# Minibinder edits against a YqcI/YcgG family protein

The target is a YqcI/YcgG family protein from Actinomycetes, or possibly one domain of it.

Target sequence: MDRFDGCEGTAFGRRPTGTVPDPVKDLVQDQLHGLVSARTFPCLGARSALASGNYLFNVYEDMESADSLLALAEDLRHFAGVRLGMGDFYTHVAAFLEPRMIQDESVWERQLWGLLQRLHDIDESPWDDRFSTDPTSPEFALSFAGLGHLVVTLYPGANRFARRFAWPTLVFNPLEQDRAKFPEDEALLRFQGRIRARDARLQGEVNPALPKTLDDPQAPGFSGAPVTSDWRCPLRVRANPPEKP

Starting binder: MSIYERISLKLGRKHGLSDEYVEKTAKFFIKENKDTIDNVEPENEDVIVGLIVNLATGEALLLQMAQ

Every structure and binding outcome here comes from computation, not from experiment.

## Variant 1: L51I

L51I, in the binder's third helix, is predicted to weaken binding. Leu51 rests against the target's Leu35, Phe161 and Arg164. Isoleucine, which branches closer to the backbone, keeps Phe161 and Arg164 but loses Leu35. Binder Val47 also leaves target Ala38, and binder Asn54 loses its hydrogen bond to the backbone of target Gln31. New contacts from the second helix apparently fail to compensate. The starting sequence remains the working design.

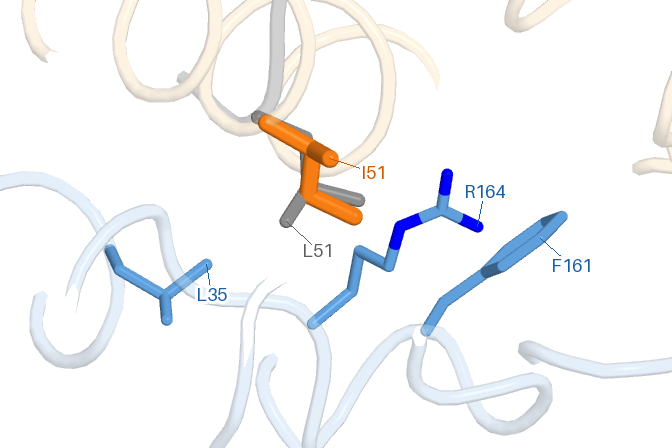
L51I beside target Leu35, Phe161 and Arg164, with the old side chain in gray, the new one in orange and target residues in blue. Here and below, any dashes link polar atoms that lie close in one sampled model; only those that persist from model to model count as bonds in the text.

## Variant 2: E43G

The calculation disfavors E43G. Glu43, in the third helix, only grazes target Arg39, Thr40 and Arg201, and glycine retains just a faint contact with Thr40. With so little direct contact lost, the cost may come from glycine's flexibility, which tends to destabilize helices, or from removing a negative charge near the arginines. The edit is dropped.

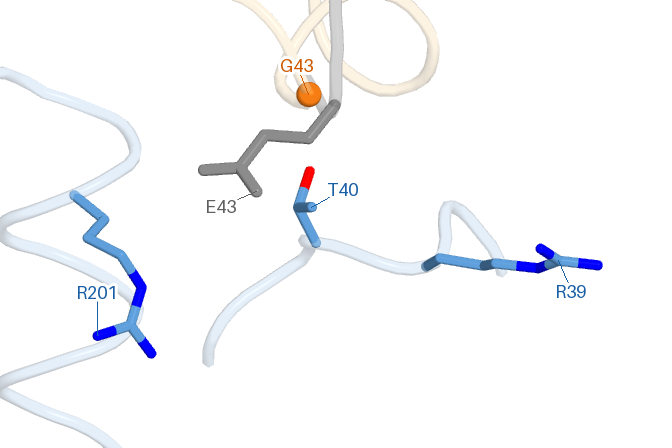
E43G with target Arg39, Thr40 and Arg201.

## Variant 3: N54H

N54H is predicted to be neutral. In the third helix, Asn54 packs against target Gln31 and hydrogen-bonds with it. Histidine keeps the packing and gives up those hydrogen bonds, while reaching target Phe165 and bonding to the backbone of Ala166. The exchange seems roughly even, and Asn54 stays.

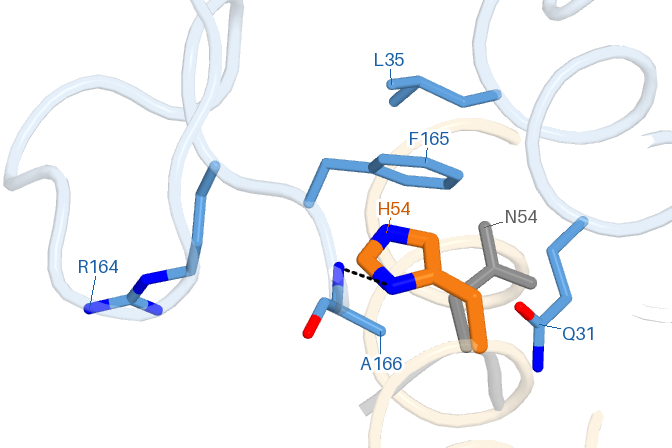
N54H among target Gln31, Phe165 and Ala166.

## Variant 4: V47I

V47I is expected neither to help nor to hurt. Val47, also in the third helix, lies against target Ala38 and Leu202. Isoleucine preserves both contacts and extends to Phe41. This hydrophobic patch appears to accept an extra methyl group without rewarding it, so the working design is unchanged.

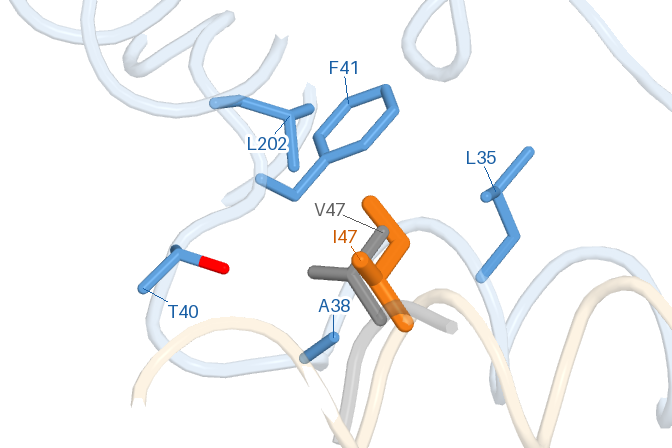
V47I near target Ala38, Phe41 and Leu202.

## Variant 5: E43D

The calculation is indifferent to E43D, which is not kept. Like glutamate, the shorter aspartate only brushes target Arg39 and Thr40, and it no longer reaches Arg201. Set beside E43G, this suggests that keeping the charge, or simply avoiding glycine, matters more than side-chain length.

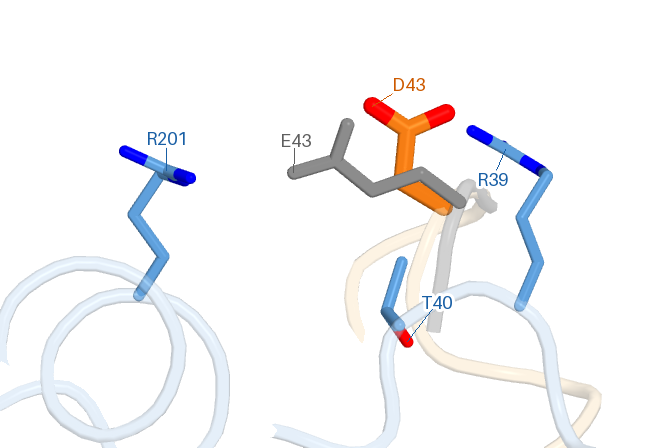
E43D alongside target Arg39, Thr40 and Arg201.

## Variant 6: L51R

L51R is predicted to weaken binding severely. The variant yields no reliable model of the complex, so its contacts cannot be read. A plausible explanation is that the space leucine fills between target Leu35, Phe161 and Arg164 suits a positive charge poorly: arginine would have to shed water and sit beside another arginine. The working design retains Leu51.

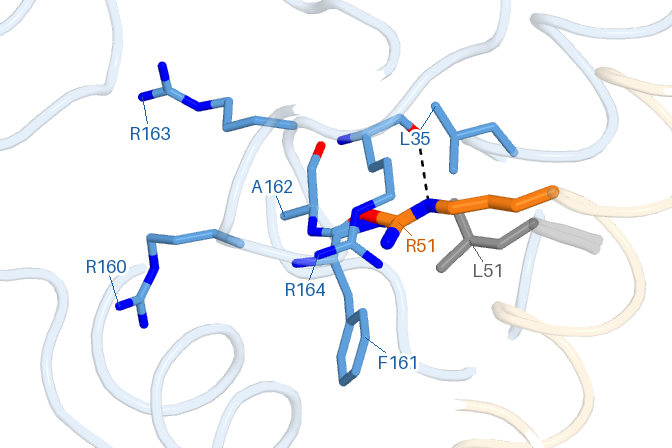
L51R with target residues including Leu35, Phe161 and Arg164.

## Variant 7: D46T

D46T is expected to hurt and is discarded. Either residue at this third-helix position makes only glancing contact with target Ala38, so the local contacts do not explain the result. Elsewhere the interface shifts as it does with L51I, including the separation of binder Val47 from target Ala38. The effect may therefore be indirect.

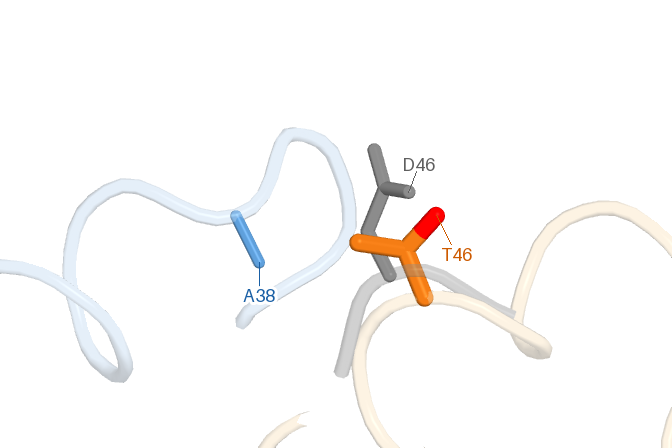
D46T next to target Ala38.

## Variant 8: N54S

N54S is predicted to strengthen binding greatly. Serine loses asparagine's hydrogen bond to the backbone of target Gln31, but still packs against that residue and bonds to it through its own backbone. It also meets target Phe165. Farther away, binder His15 gains a hydrogen bond to target Asp30 and binder Leu61 reaches target Val24, although binder Asn33 loses its bond to target Arg164.

Histidine also reaches Phe165, without benefit, so that contact alone is an unlikely explanation. More probably, the small serine lets the helices settle better against the target. N54S enters the working design.

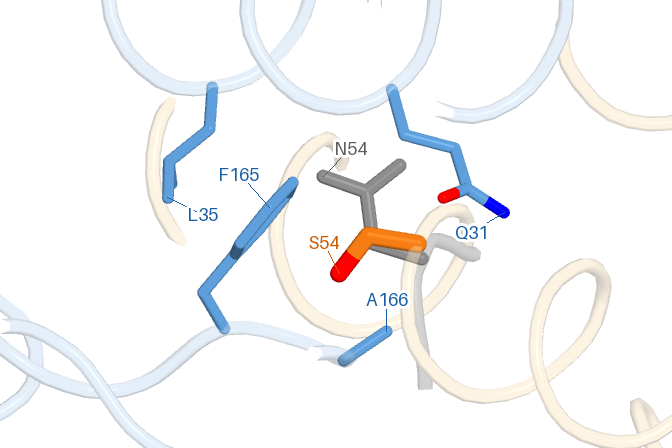
N54S among target Gln31, Leu35, Phe165 and Ala166.

## Variant 9: V47K

V47K is strongly disfavored by the calculation. In the working design, Val47 nestles among target Ala38, Phe41 and Leu202, whereas lysine keeps only Leu202. Hydrogen bonds from binder Glu43 and Asn44 to target Thr40 disappear, as does the one from binder His15 to target Asp30. Since isoleucine is tolerated here, the likely problem is a long, charged side chain in a nonpolar site. Val47 stays.

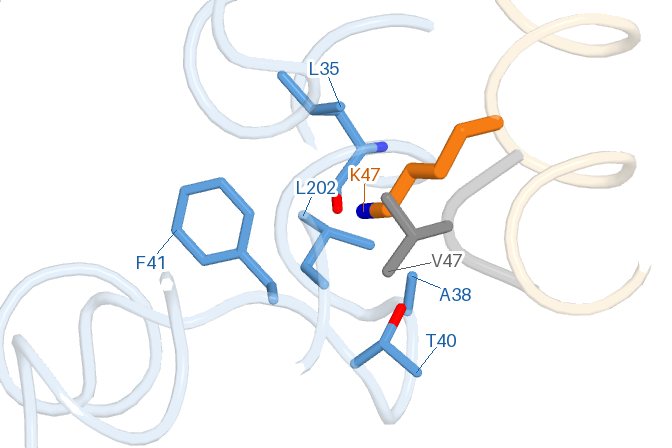
V47K near target Ala38, Thr40, Phe41 and Leu202.

## Variant 10: G50Q

G50Q leaves predicted binding about the same. Gly50, in the third helix, scarcely reaches target Gly34 and Leu35, while glutamine packs against both. However, binder Ser54 loses contact with target Phe165, which may offset the gain. Filling a gap need not improve an interface, and the edit is not carried forward.

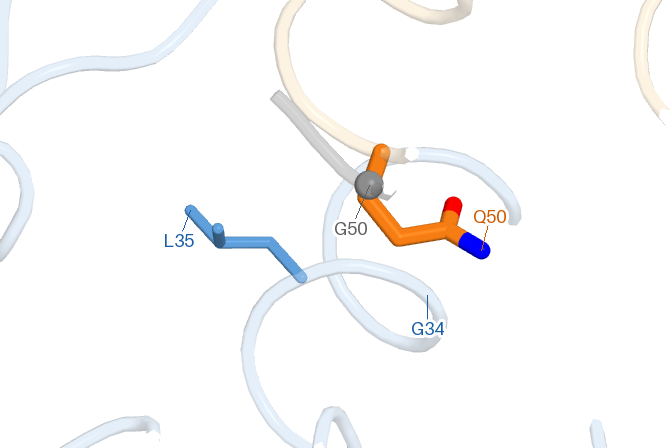
G50Q facing target Gly34 and Leu35.

## Variant 11: N33Y

N33Y, in the second helix, is predicted to be beneficial. Asn33 makes only marginal contact with target Arg164 in the working design, and tyrosine forms a hydrogen bond to it. The longer side chain probably spans a distance that asparagine no longer covers well. The working design now carries N33Y and N54S.

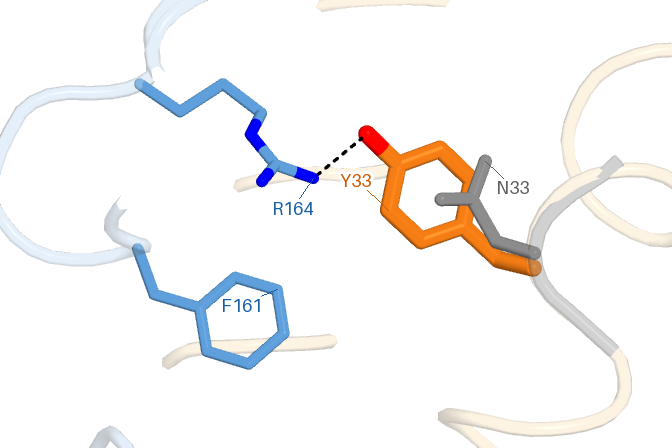
N33Y with target Phe161 and Arg164.

## Variant 12: L51I

On this background, L51I is favored by the calculation. Leucine and isoleucine both lie against target Phe161 and Arg164. The contact changes are in and near the binder's first helix: Ile7 and Leu11 gain packing with target Phe4, and binder Lys10 with target Met1, while binder Leu17 leaves target Leu27.

The same edit is disfavored in the starting design, where it costs the contact with target Leu35. Here leucine already lacks that contact, so isoleucine may have less to lose. An edit's value can depend on the sequence around it. L51I joins the working design.

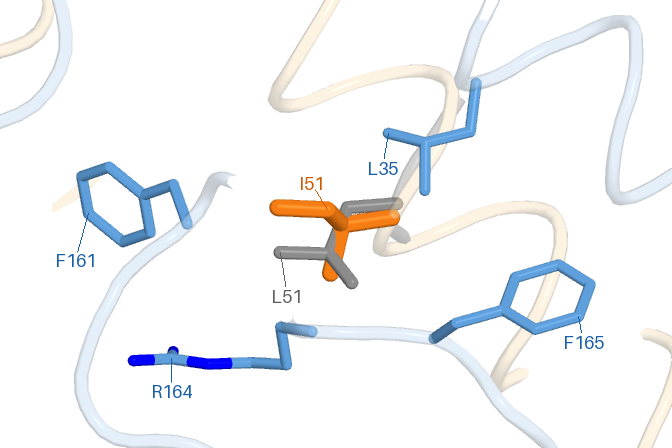
L51I among target Leu35, Phe161, Arg164 and Phe165.

## Variant 13: K14Q

K14Q is predicted to be neutral and is not adopted. Lys14, in the first helix, forms salt bridges with target Asp5, Glu8 and Asp30 and a hydrogen bond to the backbone of Phe4. Glutamine keeps only the hydrogen bond. Meanwhile, binder Lys10 pairs with target Asp5 and binder Val49 meets target Phe4, which may make up for the lost salt bridges.

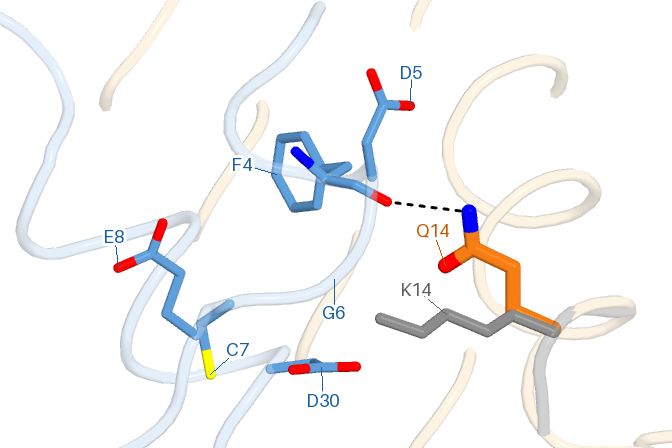
K14Q beside target Phe4, Asp5, Glu8 and Asp30.

## Variant 14: K14L

K14L is predicted to be deleterious. Leucine makes neither the salt bridges nor the hydrogen bond, and merely skims target Leu27 and Gln31. Packing of binder Ile7 and Leu11 against target Phe4 is lost, along with that of binder Lys10 against target Met1, though binder Thr57 gains contacts. The comparison with glutamine suggests that a hydrogen-bond donor here helps hold the target's N-terminal segment. Lys14 is retained.

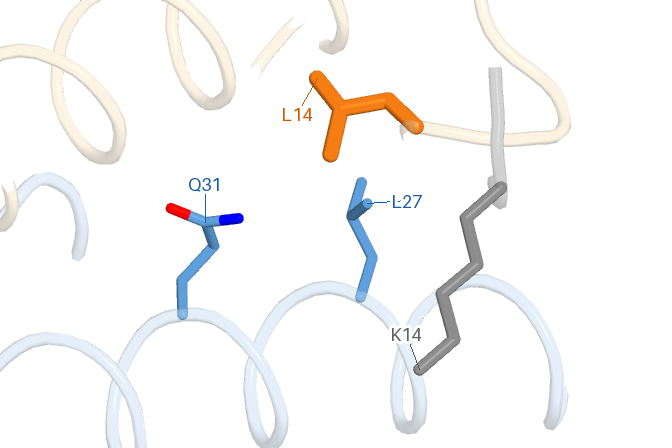
K14L with target Leu27 and Gln31, the old binder superimposed on the new pose.

## Variant 15: N44L

N44L is expected to make little difference. Asn44, early in the third helix, hydrogen-bonds to target Thr40 and the backbone of Arg201, and touches Leu202. Leucine packs against the same residues without the hydrogen bonds, and binder Glu41 gains a salt bridge to target Arg201. These contacts seem to substitute about equally for the old ones, and Asn44 stays.

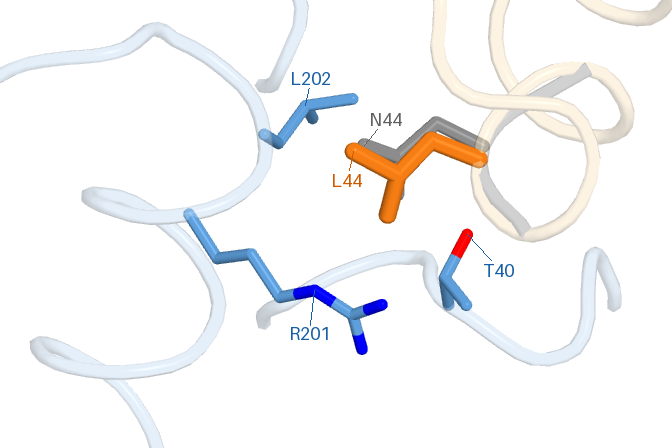
N44L near target Thr40, Arg201 and Leu202.

## The final design

The best design of the series combines N33Y, L51I and N54S. It is predicted to bind far better than the start, and its interface is modelled with confidence.

Final binder: MSIYERISLKLGRKHGLSDEYVEKTAKFFIKEYKDTIDNVEPENEDVIVGIIVSLATGEALLLQMAQ

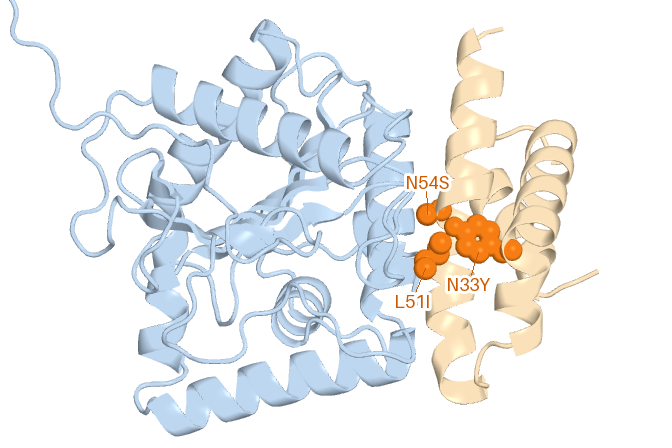
The whole final complex, with the target in pale blue, the binder in pale orange and the side chains that differ from the start as orange spheres.

## What this target wants from a binder

The predictions favor a largely hydrophobic face on the binder's third helix. Position 47 suits valine or isoleucine against target Ala38, Phe41 and Leu202. Position 51 suits leucine or isoleucine against target Phe161 and Arg164, with isoleucine preferred once Tyr33 and Ser54 are present. At position 54, beside target Gln31 and Phe165, the small serine gives the largest predicted gain. Binder Leu61 and Leu62 extend this face to target Trp167, although no variant tests them.

Around that face, the calculation favors polar groups with enough reach: tyrosine at position 33 for target Arg164, and lysine or glutamine at position 14 for the backbone of target Phe4. It is more permissive elsewhere, accepting glutamate or aspartate at 43, asparagine or leucine at 44, and glycine or glutamine at 50.

Above all, the predictions argue against long, positively charged side chains at positions 47 and 51. They also disfavor leucine at 14 and, at least in the starting design, glycine at 43 and threonine at 46.